Recognition of a DUF961 protein by a nanobody

The target was a DUF961 family protein from Gemella, possibly a single domain of it. Its site lay mostly on strands, with one adjoining loop, and mixed charged side chains with hydrophobic ones. Nothing was measured: all structures and outcomes here came from structure prediction.

Target: MRFNKIVVDVEKMLGNLKFTKSRSKDRYGFPGQKEYIVTLYSDKVGETFDVVFLKEVNFEPDTPVELVGEVTLKVSAVELKQGELERIDLLHKISAEDIKRKGSAVVGNDKK

Starting nanobody: EVQLVESGGGLVQAGGSLRLSCVASGILIRNEPLAWYRQPPGNERDWVATIDPEETHYADSVKGRFTVSRDNAKNTLYLQMNSLEPEDTATYYCWDYLLYIWGQGTLVTVSS

This is the structural model for those sequences.
């Protein structure tokens, strides 16, 4: 069973978010287009996770942030192997329309 | 530790063929969304082909000449390159879309 879209209540599932880092990658299936992998820390989960944006995101590390717009989850399986041991790891891929500094009325990263 | 290691690059005359390999360790590739990219000398990295898991997609510049495939028993991704042209000269990389990891690359040089 696979959902086409799973909508996330960010506050209830992830709590408060802090920016950690950003890096670019090529967009899947779209040569020449870049995506930006943004790593956030979730206080409610106690772990970091990645969100992908089509625009560059620039904050200082540990900046409190909010995800803007509809936030969705995709669960993907990776089969890990260590020697003869095989296990399935589930990767939670979170997408959002935008990101902003917490408490800001301005959408996106800090203006530059 | 998950690693992707490319091999099979070398010098070949135009019109020739090569098969590149990308051997994975730490994961099983059988259901993994994987790609080949290439970086021509002095240029940006370009998408070449994707396989996910059995569905294949190709850049227009390589359609009909290149074939991506996998051998699950050897945990290896292949790129069969036929009718090579000097414009195919590049370092070729394999990429894992779920884990965001690259191999270290293998150089292909096509002489006219």
């Amino acid at each position: 069973m696979r959902f086409n879209k799973i909508v996330v209540d960010v506050e209830k599932m992830l709590g408060n978010l802090k920016f950690t880092k950003s890096r670019s990658k090529d967009r899947y299936g779209f040569p020449g287009q870049k995506e930006y992998i943004v790593t956030l820390y979730s206080d409610k989960v106690g772990e970091t996770f990645d969100v992908v944006f089509l625009k560059e995101v620039n904050f200082e590390p540990d900046t409190p942030v909010e995800l803007v717009g509809e936030v969705t989850l995709k669960v993907s399986a990776v089969e890990l192997k260590q020697g003869e041991l095989e296990r399935i790891d589930l990767l939670h891929k979170i997408s959002a329309e935008d990101i902003k500094r917490k408490g800001s009325a301005v959408v996106g990263n800090d203006k530059k | 530790e998950v690693q992707l290691v490319e091999s099979g690059g070398g010098l070949v005359q135009a019109g020739g063929s090569l098969r590149l390999s990308c051997v994975a360790s730490g994961i099983l590739i059988r259901n993994e969304p994987l790609a080949w990219y290439r970086q021509p000398p002095g240029n940006e990295r370009d998408w070449v082909a994707t396989i996910d898991p059995e569905e294949t997609h190709y850049a227009d510049s390589v359609k009909g000449r290149f074939t991506v495939s996998r051998d699950n028993a050897k945990n290896t991704l292949y790129l069969q390159m036929n009718s090579l042209e000097p414009e195919d000269t590049a370092t070729y990389y394999c990429w894992d879309y779920l884990l965001y990891i690259w191999g270290q690359g293998t150089l292909v040089t096509v002489s006219s």

Residues are numbered sequentially along each chain, not by an antibody scheme. Each round made swaps in the running best, initially the starting nanobody. Because swaps came in pairs, explanations are inferences.

1. The binder with G26E/L98Y was predicted to be a far weaker hit than the running best. No reliable pose emerged. In CDR1, Gly26 had formed a backbone hydrogen bond with target Lys81. In CDR3, Leu98 had rested against target Ser76 and Val78, where a bulkier tyrosine may have fitted poorly.

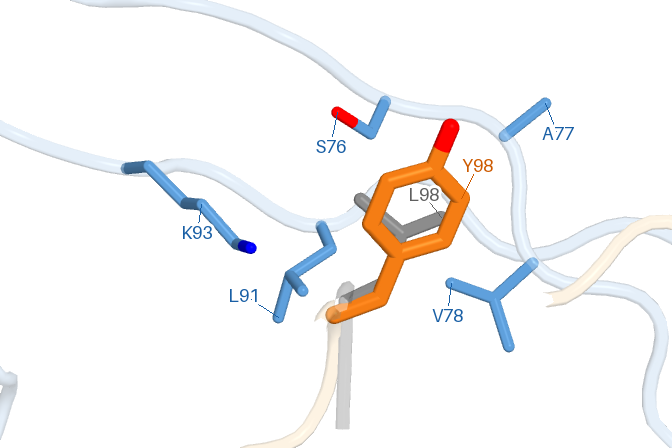
L98Y near target Ser76, Val78 and Lys93, with the old side chain gray, the new one orange and target residues blue. Throughout, dashed lines are the polar contacts of just the one model drawn; the discussion ignores those that don't recur across predictions.

2. If R30Y/Y97F were made, binding would probably be severely compromised. The model could not place this variant with confidence. Tyrosine could not replace the salt bridges from CDR1 Arg30 to target Glu79 and Glu86, while CDR3 Tyr97, beside target Tyr28, lost its hydroxyl.

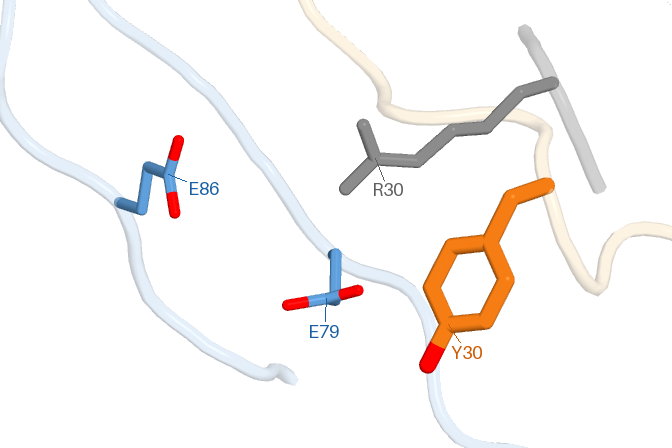
R30Y beside target Glu79 and Glu86.

3. The predicted affinity of I27T/Y97V came out far behind the running best, again without a dependable pose. Ile27 had only grazed the target strand from Val78 to Lys81. Threonine made that position more polar, and valine removed the ring that had met target Tyr28.

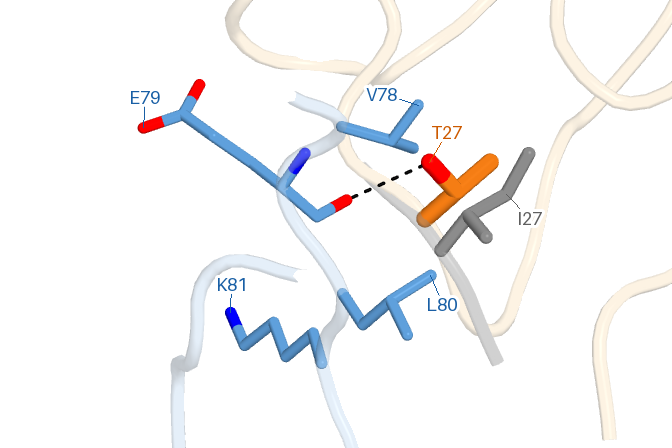
I27T beside target Val78, Glu79, Leu80 and Lys81.

4. Following D52G/L99F, the binder was expected to bind about as strongly as before. Glycine gave up the hydrogen bond from CDR2 Asp52 to target Tyr28, and Phe99 lay against target Val78 as leucine had. Gains elsewhere, including Pro33 against target Tyr28, may have offset losses such as the packing of Leu98. Neither swap was kept.

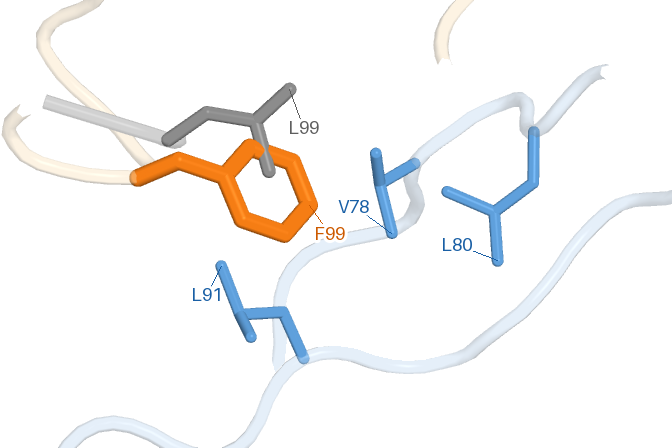
L99F near target Val78, Leu80 and Leu91.

5. The D52F/Y97K binder was a weaker predicted hit than the running best, and its pose was uncertain. Both original residues had contacted target Tyr28. Lysine at 97 also brought positive charge toward an already lysine-rich surface, a possible source of repulsion.

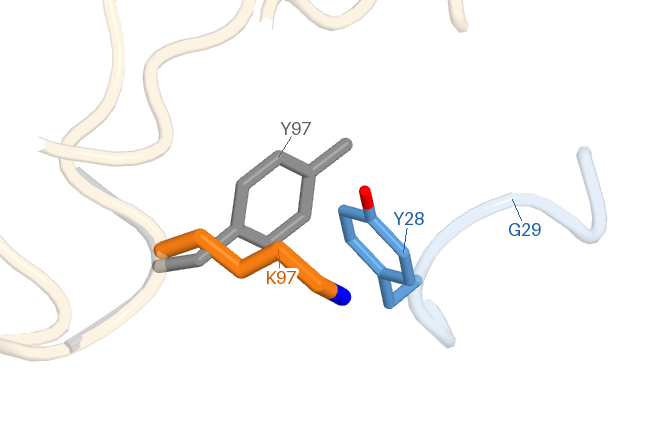
Y97K, laid onto the earlier design's pose, near target Tyr28 and Gly29.

6. With G26E/Y100D, binding would probably be improved, and this variant became the running best. Tyr100 had lain against target Lys25 and Ile37 and hydrogen-bonded to Lys93. Asp100 stayed against Lys25 and formed a salt bridge with target Arg23, suggesting that an acid suited this basic patch. Glu26 preserved the backbone bond to target Lys81. Ile27 settled against target Val78 and Leu80, and Pro33 against Tyr28, although Asp52 and Leu98 lost hydrogen bonds.

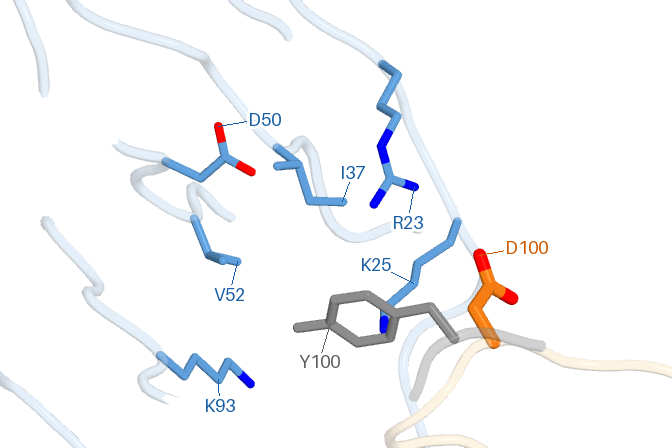
Y100D among target Arg23, Lys25, Ile37 and Lys93.

7. Set against the running best, the computed affinity of E26G/E32L came out about even, and the swaps were dropped. Glycine kept the bond to target Lys81, which needed only backbone atoms. Leu32, like Glu32, hardly reached the target, and a few contacts elsewhere lapsed. This pointed to Asp100 as the likelier source of the previous gain, without isolating it.

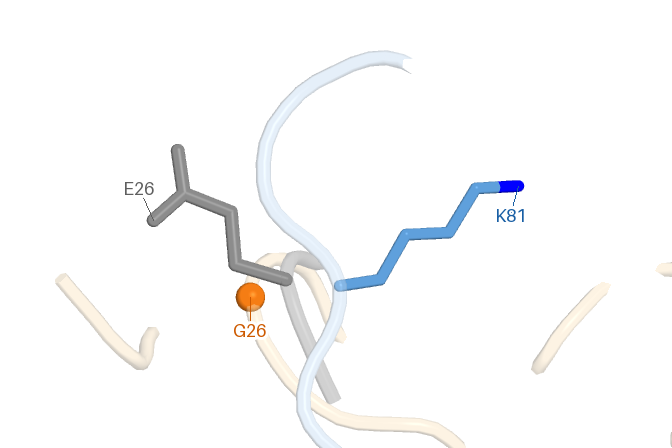
E26G beside target Lys81.

8. Following D52F/H57N, the binder was predicted to bind more strongly, and both CDR2 swaps were carried forward. Phe52 lay against target Tyr28, as Asp52 had, but plausibly offered that ring a better, aromatic partner. Position 57 made no consistent contact before or after, so the contacts could not settle its share.

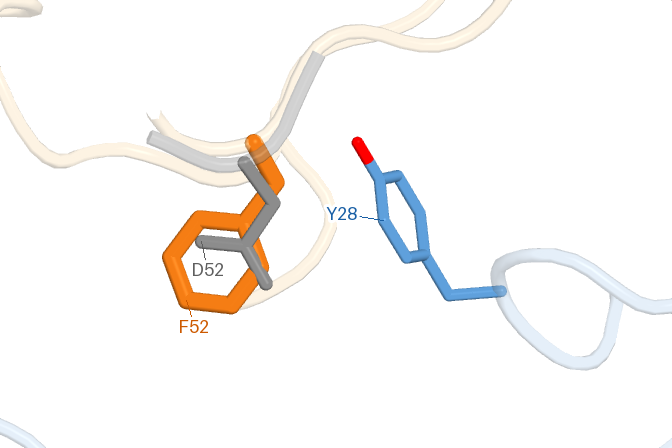
D52F beside target Tyr28.

9. The binder with P33I/T50L was modelled as a much weaker hit than the running best. Ile33 still met target Tyr28, but Leu50 only brushed it, where Thr50 had sat snugly. The backbone hydrogen bonds from Leu34 and Ile51 to that tyrosine disappeared, suggesting that larger side chains had distorted its seat.

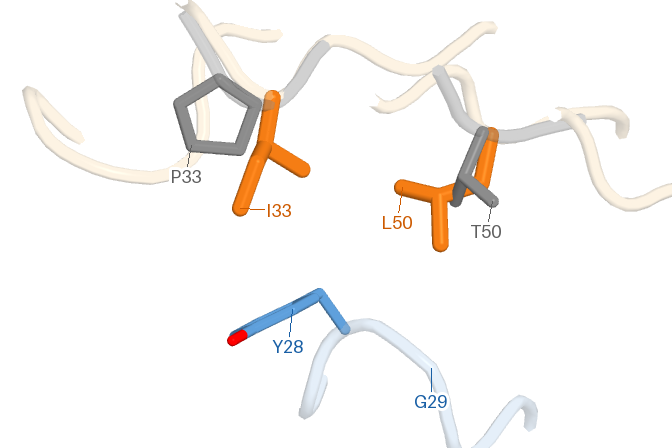
P33I/T50L around target Tyr28 and Gly29.

10. Were F52M/D100R made, binding would probably suffer greatly. No trustworthy pose was found. Methionine removed the ring next to target Tyr28, and arginine reversed the charge facing target Arg23 and Lys25, presumably turning attraction into repulsion.

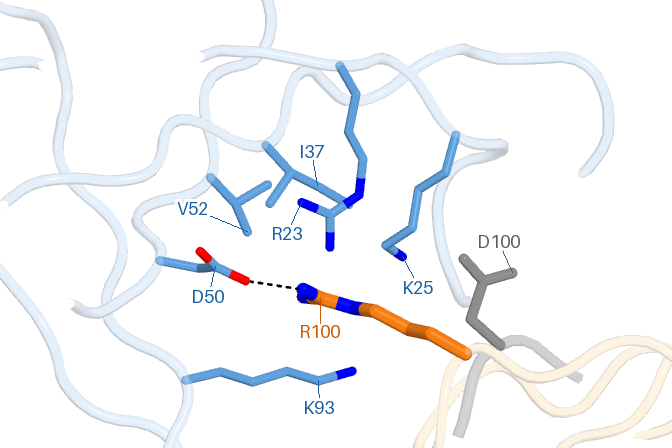
D100R near target Arg23, Lys25 and Lys93.

11. In predicted affinity, E26P/D100T fell far behind the running best, and its placement was unresolved. Proline lacks an amide hydrogen and restricts the backbone, which could have disturbed the pairing with target Lys81. Neutral threonine could not sustain the salt bridge to target Arg23.

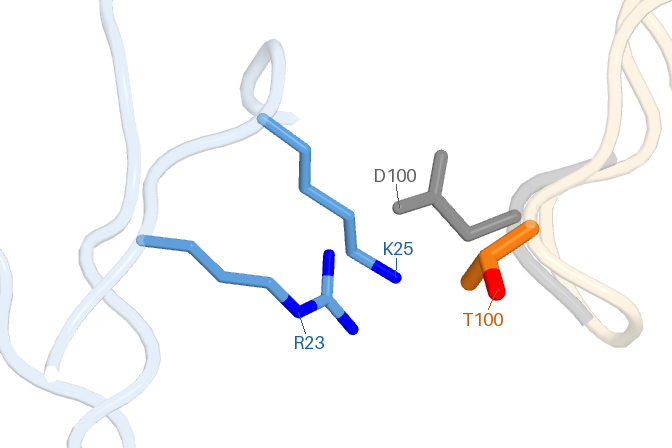
D100T, laid onto the earlier design's pose, near target Arg23 and Lys25.

12. After T50M/D100W, the binder was expected to bind much more weakly. Trp100 spread across target Lys25, Ile37, Asp50, Val52 and Lys93, but the salt bridge to Arg23 was gone. Met50 lost hold of target Tyr28, and the backbone bonds from Leu34 and Ile51 vanished, as in round 9. Broader contact at 100 apparently did not compensate.

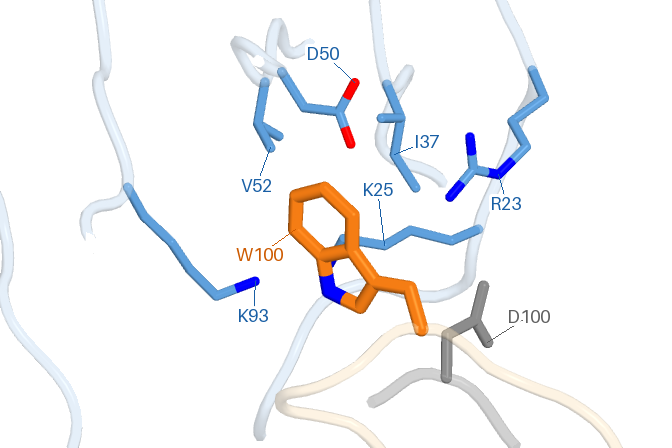
D100W among target Arg23, Lys25, Ile37, Asp50, Val52 and Lys93.

13. The I51Y/Y97R binder was a far weaker predicted hit, with no credible pose. In the running best, Tyr97 nestled among target Lys25, Tyr28 and Glu35 and hydrogen-bonded to Glu35 and Lys93. Arginine probably suited those lysines poorly, while a bulky Tyr51 may have displaced the backbone that bonded to target Tyr28.

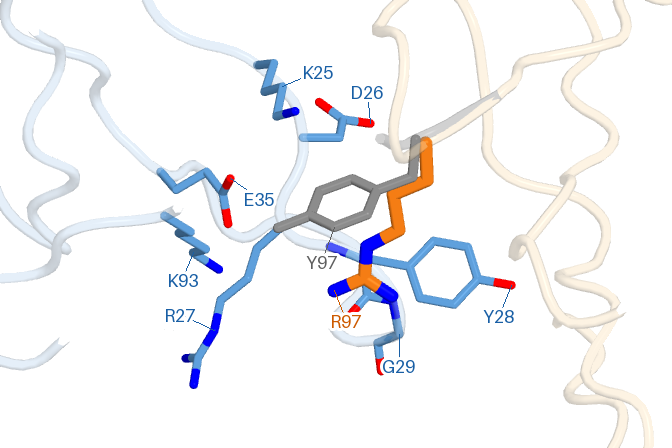
Y97R, laid onto the earlier design's pose, near target Lys25, Tyr28, Glu35 and Lys93.

14. If I27R/R30E were introduced, binding would probably be badly compromised. Arg27 retained isoleucine's contact with target Val78 but not with Leu80. Glu30 abandoned the salt bridge to target Glu79 and made no lasting contact, as might be expected of one acid facing another.

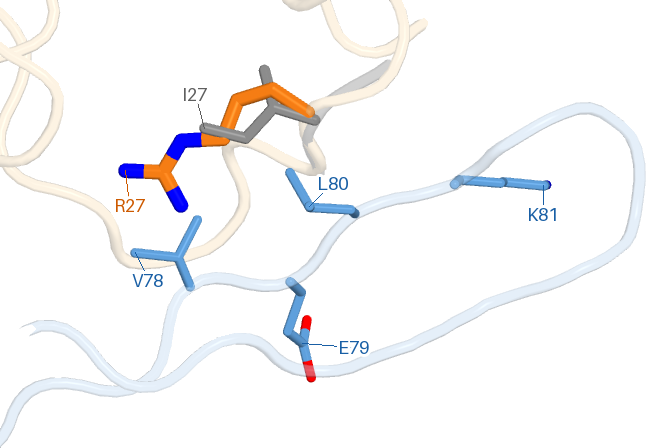
I27R along target Val78, Glu79, Leu80 and Lys81.

15. The modelled affinity of I27Y/E32W came out far below that of the running best. Tyr27 still covered target Val78 and Leu80, and Trp32 now pressed against target Ala77 and Val78. However, Leu98 and Leu99 lost their hold on that strand, suggesting that the added bulk had crowded out CDR3.

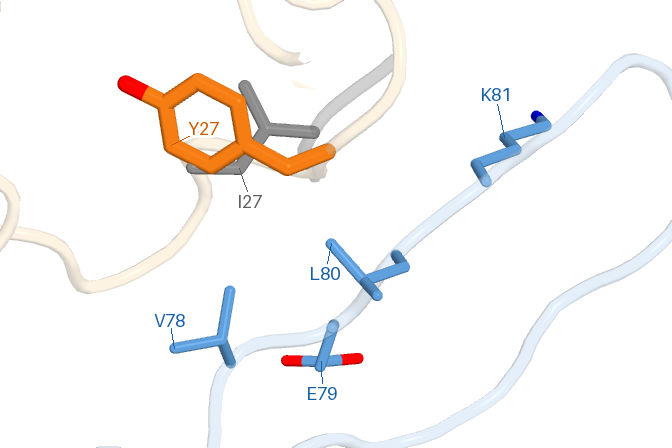
I27Y along target Val78, Glu79, Leu80 and Lys81.

16. Following I27F/L28R, predicted binding was about as strong as before, and the running best stood. Phe27 kept contact with target Leu80, while Glu32 took up Val78. Arg28 preserved leucine's backbone bond to target Glu79 and traded packing against Lys81 and Glu86 for a salt bridge to Glu86. A ring at 27 was thus tolerable, which made Trp32 the likelier burden in round 15.

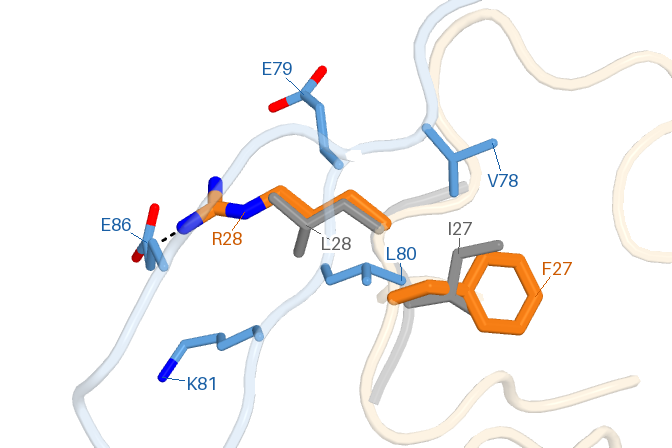
I27F/L28R near target Val78, Glu79, Leu80 and Glu86.

17. The binder with L28T/Y97I was computed to be a much weaker hit, and it could not be reliably positioned. Threonine offered less reach than Leu28 across target Glu79, Lys81 and Glu86. Isoleucine lacked both the ring of Tyr97 and its ability to hydrogen-bond to target Glu35 and Lys93.

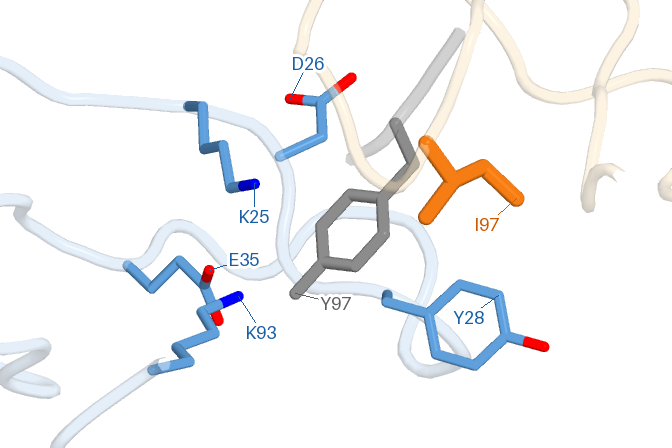
Y97I among target Lys25, Tyr28, Glu35 and Lys93.

18. With L28P/F52E, binding would probably be greatly impaired. Pro28 still touched target Glu79 but lost the backbone bond, consistent with its missing amide hydrogen. Glu52 scarcely reached target Tyr28, which phenylalanine had covered. Leu98 and Leu99 also came away from the target.

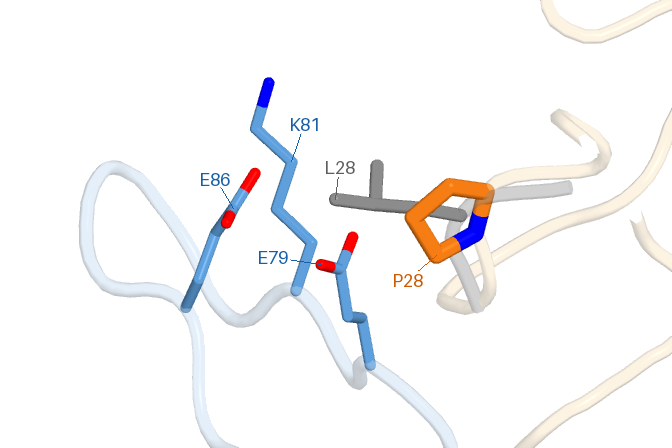
L28P near target Glu79, Lys81 and Glu86.

19. The expected affinity of N31V/P33T trailed the running best by a wide margin, with no convincing pose. Asn31 had only skimmed target Glu79, whereas Pro33 had lain against target Tyr28. Losing proline's rigidity may have loosened CDR1, though valine could also have contributed.

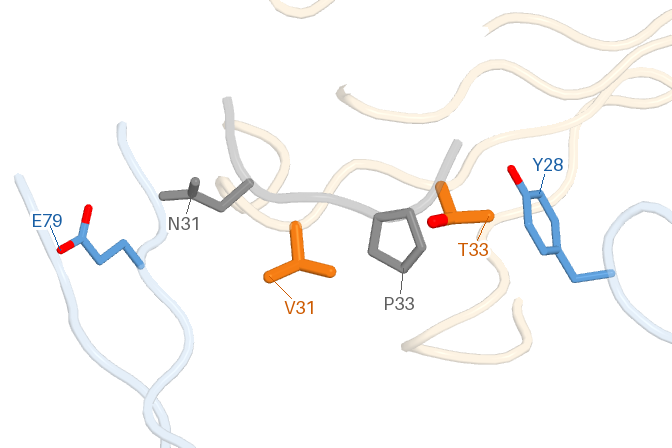
N31V/P33T near target Tyr28 and Glu79.

The best design overall came from round 8 and carried G26E/D52F/H57N/Y100D. It was predicted to bind far better than the starting nanobody, through a confidently modelled interface.

Final nanobody: EVQLVESGGGLVQAGGSLRLSCVASEILIRNEPLAWYRQPPGNERDWVATIFPEETNYADSVKGRFTVSRDNAKNTLYLQMNSLEPEDTATYYCWDYLLDIWGQGTLVTVSS

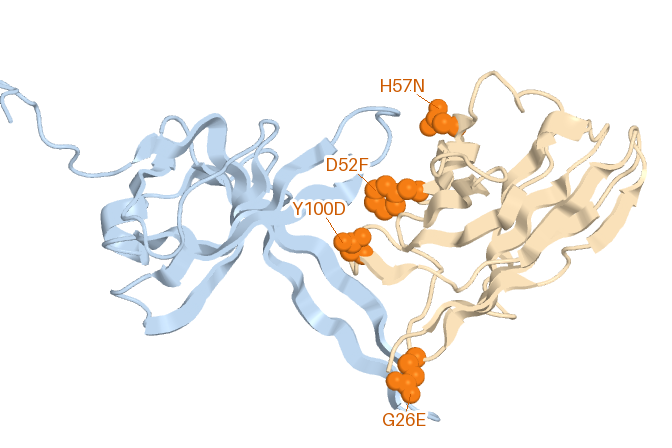
The final complex, with the target pale blue, the binder pale orange and side chains that differ from the start as orange spheres.

The predictions favored a close-fitting seat for target Tyr28, built from binder Pro33, a small Thr50, an aromatic Phe52 and the backbone of Leu34 and Ile51. Tyr97 linked that seat to target Lys25, Glu35 and Lys93, and every variant replacing it fared worse, although always alongside another swap. Framework Tyr37 and CDR3 Trp95 met target Asp26, and framework Trp47 met target Pro31.

Along the target strand from Ser76 to Lys81, the predictions favored backbone pairing through binder positions 26 and 28, with hydrophobic side chains at 27, 98 and 99. Position 26 accepted glycine or glutamate, and 28 leucine or arginine. Charges were best matched locally, with Arg30 facing target Glu79 and Asp100 facing target Arg23 and Lys25. The predictions argued against reversing those charges, placing proline at 26 or 28, and adding bulk at 32 or 50.